The target is 6-carboxy-5,6,7,8-tetrahydropterin synthase from Magnetococcales. Its site is a patch of strands and neighbouring loops, and the binder is a nanobody (VHH).

Target sequence: MKIARMFKFESAHRLPYHDGKCHRLHGHSYRLEMIFSGTVRQPDEKDPQSGFVADFGIVNDLVKEQLIDRYLDHRDLNASVPGIPYTSAEYLSAWIVGWCMRELEGHPQLGDLKIERVRVWETINAWAEADRQDAEGMNFHV

Starting nanobody: QVQLVESGGGLVQAGGSLRLSCAASGSISSHHLMGWYRQAPGKQRELVAAIMGDTILEYADSVKGRFTLSRDNAKNTVYLQMNSLKPEDTAVYYCNVWRDEDYWGQGTQVTVSS

Numbering runs sequentially along each chain and follows no antibody scheme. The site includes the target's strand residues E10 to A12, H26 to S29, E122 and T123, and its loop residues R14, R24, L25 and H74 to D76. All structures, and all gains, losses and ties described here, are computational estimates rather than measurements. Each trial modifies the running best, which is replaced only when a variant improves on it.

Trial 1 makes the change E101Y in the binder's CDR3, where the glutamate only grazes target K21. The thing to know about E101Y is that it is predicted to leave the interaction with the target about the same. The tyrosine finds no lasting partner, so this position probably contributes little. The starting design stays.

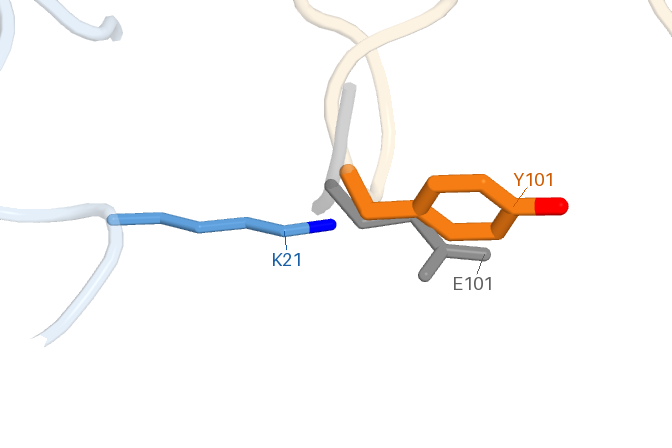
E101Y beside target K21, with the old side chain in gray, the new one in orange and the target's residues in blue. Only one of the repeated predictions is pictured each time, with dashes for its possible hydrogen bonds; the discussion ignores those that don't recur across predictions.

Trial 2 is H31D in CDR1, where the histidine rests against target E10 and H74. This variant gives a predicted affinity gain and becomes the running best. The aspartate keeps both contacts and adds a hydrogen bond to H74, although the benefit may come from removing the histidine more than from that particular bond.

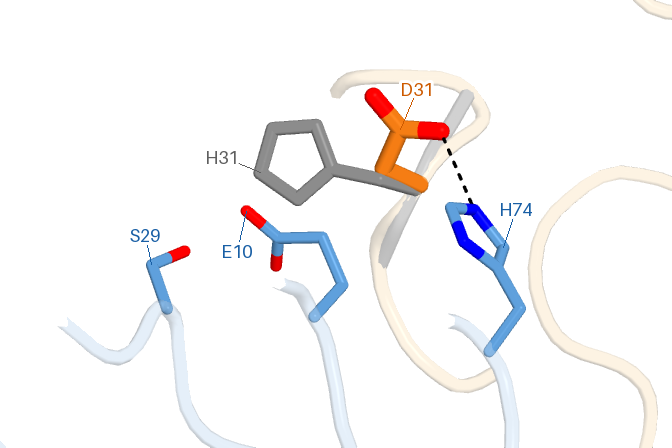
H31D with target E10, S29 and H74.

Trial 3 is L57Q in CDR2, where the leucine lies against target R75. In terms of binding the target, L57Q is expected to make the binder far inferior to the running best, and it is dropped. The glutamine touches target A12 and R75 and hydrogen-bonds to the backbone of H74 and D76. Those bonds may not repay the cost of taking an amide out of water and losing the leucine's nonpolar fit.

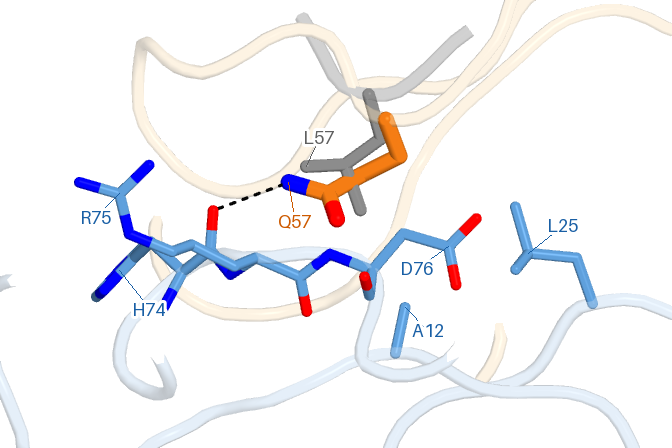
L57Q with target A12, L25, H74, R75 and D76.

Trial 4 combines D31T+L33H+L57D. Beforehand, D31 contacts target E10 and H74, L33 in CDR1 sits against target A12, L25 and H26, and L57 meets target R75. The combination is predicted to weaken the interaction greatly and is discarded. The variant cannot be placed reliably on the target. Making both leucines polar is a plausible cause, but the changes cannot be judged separately.

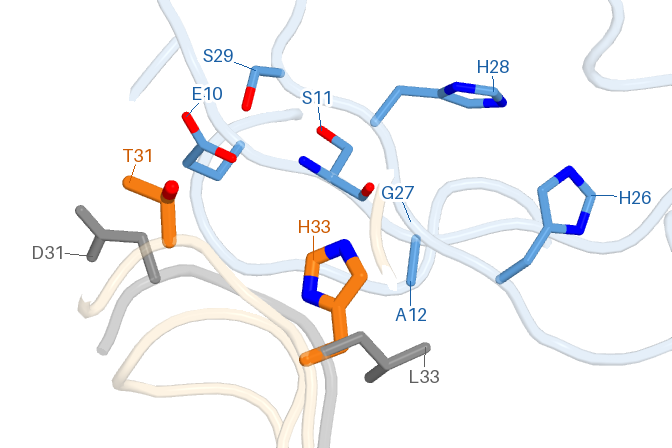
L33H and D31T, laid onto the earlier design's pose, with target E10 to A12 and H26 to S29.

Trial 5 is R99H in CDR3, where the arginine has no stable contact with the target. The result is a predicted gain in affinity, and H99 is carried forward. The histidine hydrogen-bonds to target E10 and to the side chain and backbone of S29, while lying against G27 and H28. Next door, binder W98 now pairs its backbone with that of target G27. A compact ring that can both donate and accept hydrogen bonds seems to suit these polar strands.

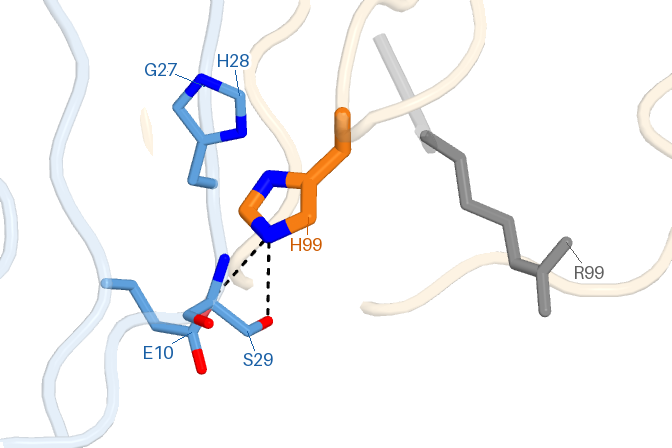
R99H with target E10, G27, H28 and S29.

Trial 6 is T55R+I56V+W98N. In CDR2, T55 brushes target H74 and I56 has no regular partner, while W98 covers target K21, R24 and H26 and makes the backbone bond to G27. For binding, this set presumably makes the binder superior to the running best, and all three changes are kept. R55 hydrogen-bonds to the backbone of target H74, despite the positive charge of nearby R75, and V56 stays out of contact. N98 retains H26 and G27 and adds a bond to the backbone of target L25. The new bonds may explain the gain, but no single change can be credited.

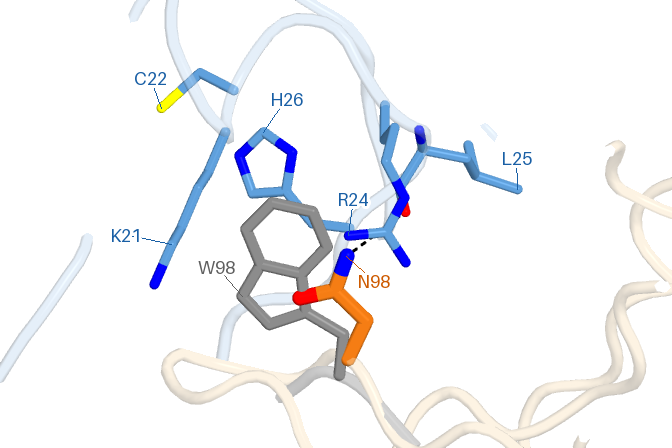
W98N with target K21, C22, R24, L25 and H26.

Trial 7 is D31E, lengthening an acid that hydrogen-bonds to target H74 and touches the similarly charged E10. The thing to know about D31E is that it leaves the modelled interaction essentially alone. The glutamate still touches E10 and bonds to H74, so there appears to be room for the extra length. D31 stays.

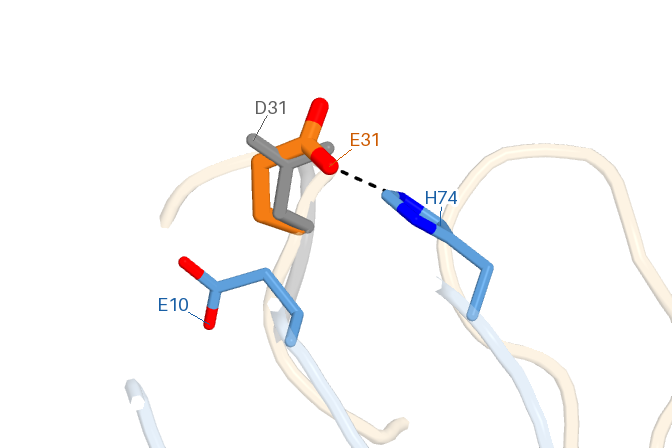
D31E with target E10 and H74.

Trial 8 is H99R, restoring the original arginine where the histidine engages target E10 and G27 to S29. The variant shows a large loss of predicted affinity, so H99 remains. The arginine only skims G27 and S29. Binder N98 also loses its bond to target L25, and framework W104 loses its contact with target R24. This suggests that the histidine helps seat the surrounding loop as well as making bonds of its own.

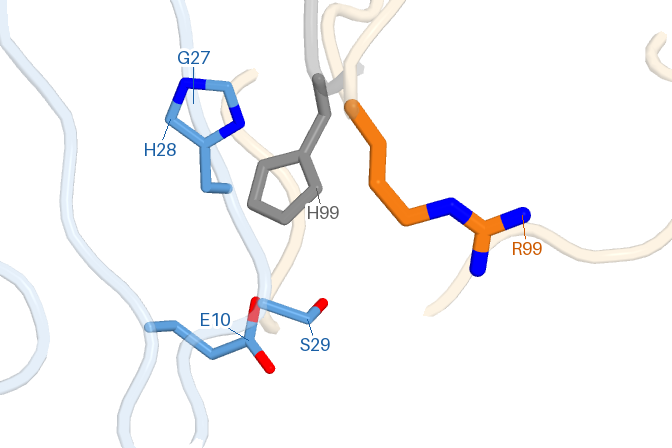
H99R with target E10, G27, H28 and S29.

Trial 9 is L57K, replacing the leucine that leans on target R75. In terms of binding, L57K presumably makes the binder inferior to the running best, and it is not kept. The lysine holds no steady contact, and binder L33 comes away from target A12, though new contacts appear elsewhere. A positive charge is probably a poor substitute for a nonpolar surface next to an arginine.

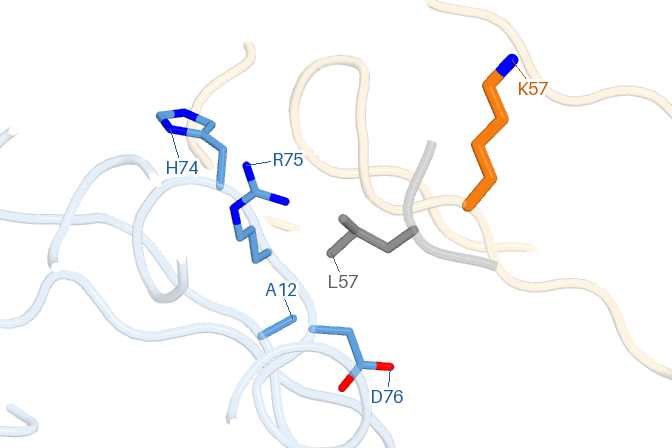
L57K with target A12, H74, R75 and D76.

Trial 10 is N98R, at the asparagine that touches target H26 and bonds to the backbone of L25 and G27. The change is predicted to weaken the interaction, so N98 stays. The arginine keeps H26 and G27 but presses against target R24, which loses its hydrogen bond to binder Y37, its salt bridge to D102 and its contact with W104. Repulsion between the arginines likely disrupts this cluster.

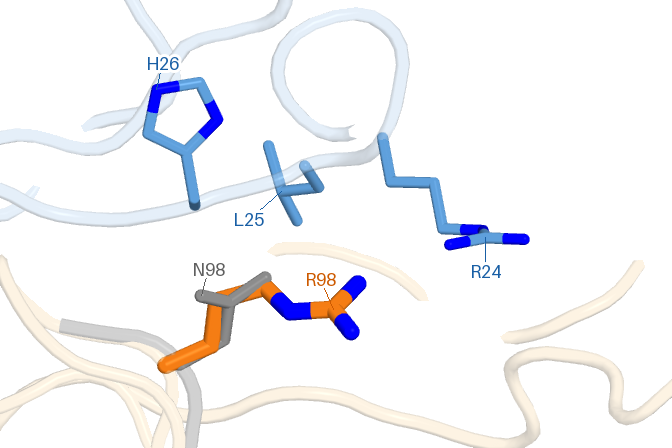
N98R with target R24, L25 and H26.

Trial 11 is R55L+N98H+H99Y. R55 bonds to the backbone of target H74, N98 to that of L25 and G27, and H99 to target E10 and S29. Predicted affinity falls steeply, and the variant is set aside. L55 hardly reaches H74, H98 rests on target H26 and G27 without the earlier bonds, and Y99 has no lasting contact. The lost hydrogen bonds are the likely cause, with each change's share unknown.

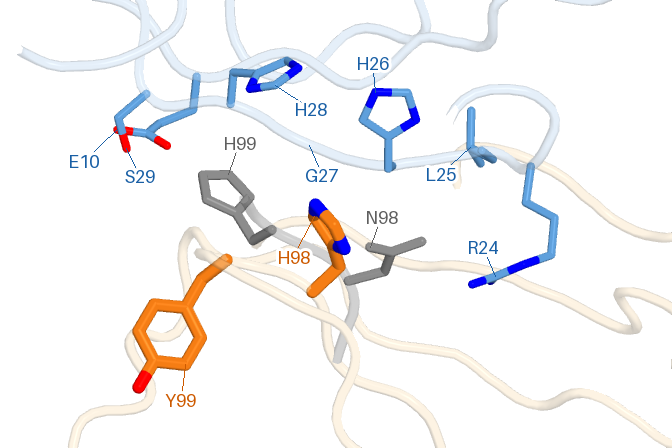
N98H and H99Y with target E10 and R24 to S29.

Trial 12 is D31S, exchanging the aspartate beside target E10 and H74 for a small neutral residue. In predicted binding, D31S puts the binder on par with the running best, which is retained. The serine touches E10 and hydrogen-bonds to H74, so a negative charge seems unnecessary here.

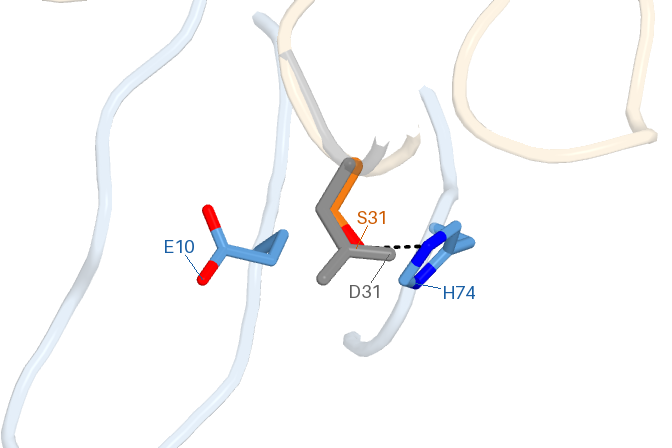
D31S with target E10 and H74.

Trial 13 is N96D in CDR3, where the asparagine hydrogen-bonds to target R24. The thing to know about N96D is that the computed strength of the interaction hardly moves, and N96 stays. The aspartate forms a salt bridge with R24. That arginine already pairs with binder D102, so another acid may gain little beyond what it pays to shed water.

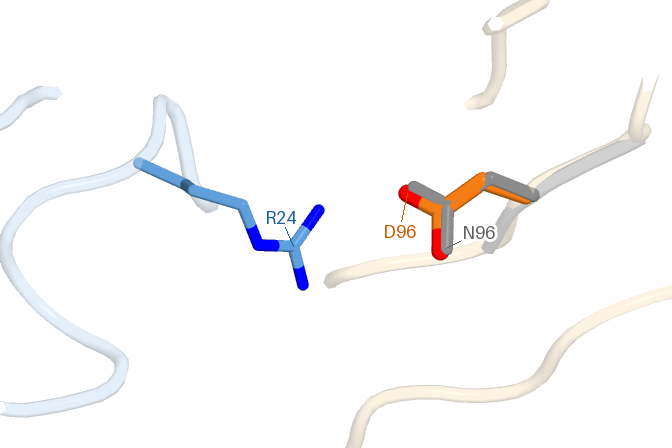
N96D with target R24.

Trial 14 is D31W, placing a large aromatic ring where the aspartate touches target E10 and bonds to H74. The variant comes out at parity in predicted affinity and is not adopted. The tryptophan lies against E10 without bonding to H74, and binder H99 loses its bond to E10. The contacts do not readily explain the tie, but they suggest that neither bond is indispensable.

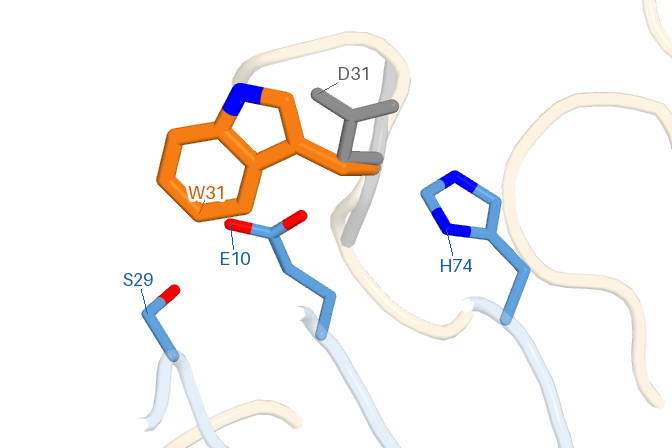
D31W with target E10, S29 and H74.

Trial 15 is L57W, enlarging the nonpolar side chain that meets target R75. For binding the target, L57W is expected to be far inferior to the running best, so the leucine remains. The tryptophan spreads across target A12 and H74 to D76, while binder L33 and M52 both lose contact with A12. The ring probably gains its contacts by crowding out its neighbours.

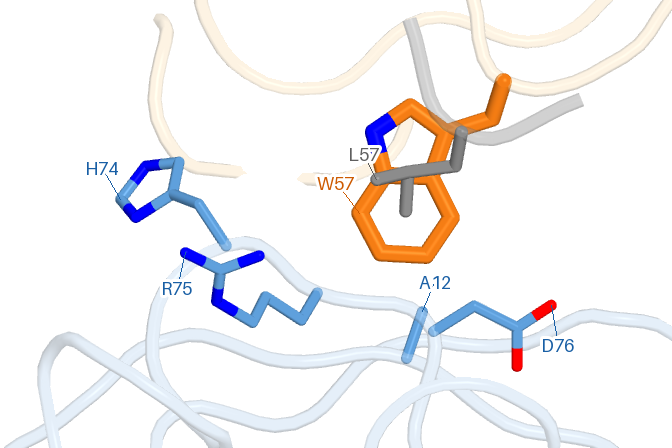
L57W with target A12, H74, R75 and D76.

Trial 16 is L33I+G53Y+D100S. L33 sits against target A12 and L25 to G27, and G53 in CDR2 just reaches target H74. D100 in CDR3 pairs backbones with target G27 and hydrogen-bonds to H28. Together the changes greatly weaken the modelled interaction and are dropped. I33 keeps only A12 and H26, Y53 still scarcely meets H74, and S100 loses the aspartate's bonds. Binder Y37 also lets go of target R24. Poorer seating along the L25 to H28 stretch is plausible, though no change is isolated.

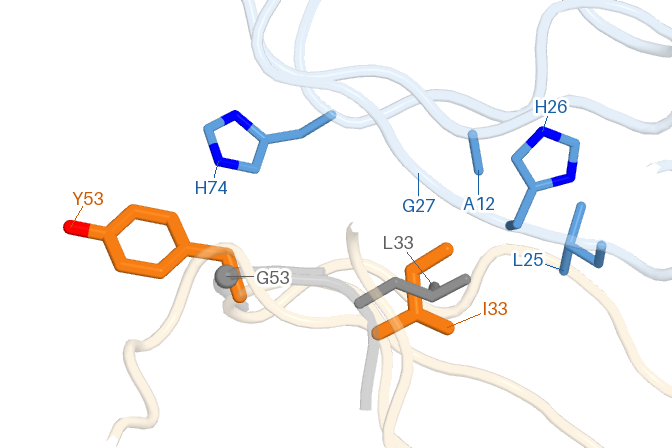
L33I and G53Y with target A12, L25, H26, G27 and H74.

Trial 17 is L33A+M52F+H99P. L33 covers target A12 and L25 to G27, M52 in CDR2 lies along target E10 to A12 and H74, and H99 bonds to target E10 and S29. The variant brings a large predicted loss of affinity and is rejected. No dependable binding pose emerges, so the reasons rest on chemistry alone: alanine could leave a gap, phenylalanine is less adaptable than methionine, and proline cannot make the histidine's hydrogen bonds.

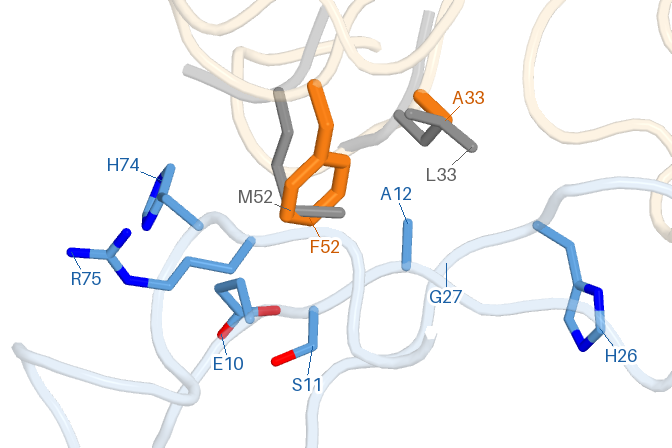
M52F and L33A with target E10 to A12, H26, G27, H74 and R75.

Trial 18 is L57V+N98L+D100K. L57 touches target R75, N98 engages target L25 to G27, and D100 bonds to target G27 and H28. In terms of binding, the set presumably makes the binder far inferior to the running best, and it is not kept. V57 still meets R75, and L98 touches target R24 and H26 and keeps the bond to G27 but not to L25. K100 has no stable partner, and binder H99 loses its bonds to target E10 and the S29 backbone. A loosened CDR3 is a likely cause, though the valine may contribute.

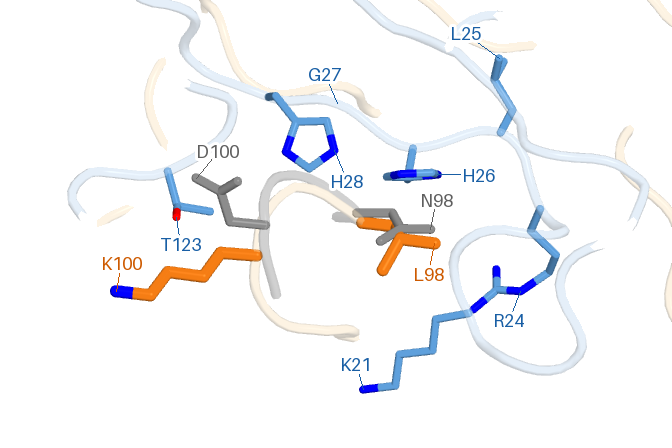
N98L and D100K with target K21, R24 to H28 and T123.

The best design overall is H31D+T55R+I56V+W98N+R99H, assembled in trials 2, 5 and 6. It is predicted to bind far better than the starting nanobody, and its interface is modelled with confidence.

Final nanobody: QVQLVESGGGLVQAGGSLRLSCAASGSISSDHLMGWYRQAPGKQRELVAAIMGDRVLEYADSVKGRFTLSRDNAKNTVYLQMNSLKPEDTAVYYCNVNHDEDYWGQGTQVTVSS

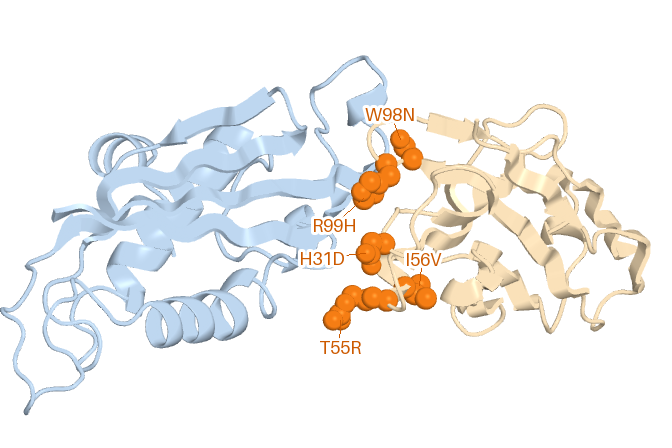
The whole final complex, with the target in pale blue, the binder in pale orange and the side chains that differ from the start as orange spheres.

The predictions favor a binder whose CDR3 hydrogen-bonds along target L25 to S29. Histidine at binder position 99 has the clearest support, since it improves on arginine and reversing the change is very costly. N98 and D100 flank it and pair with the backbone of target G27, although the evidence for these side chains comes mostly from combined changes. The same caution applies to binder R55, which reaches the backbone of target H74.

They also favor medium-sized nonpolar side chains beside this network: binder L33 and M52 around target A12, and L57 against target R75. Leucine at 57 outperforms glutamine, lysine and tryptophan, whereas positions 33 and 52 are tested only in combinations. Binder Y37, N96, D102 and W104 surround target R24, and binder E58 forms a salt bridge with target R14, a pairing that no trial tests directly. Position 31 accepts aspartate, glutamate, serine or tryptophan, position 96 asparagine or aspartate, and position 101 glutamate or tyrosine.

The predictions argue against a positive charge at binder position 57 or 98, each next to a target arginine, against a polar or bulky residue at 57, and against sets of changes that undo the CDR3 hydrogen bonds. Extra contacts alone are a poor guide here, because a side chain can touch more of the target and still lower predicted affinity.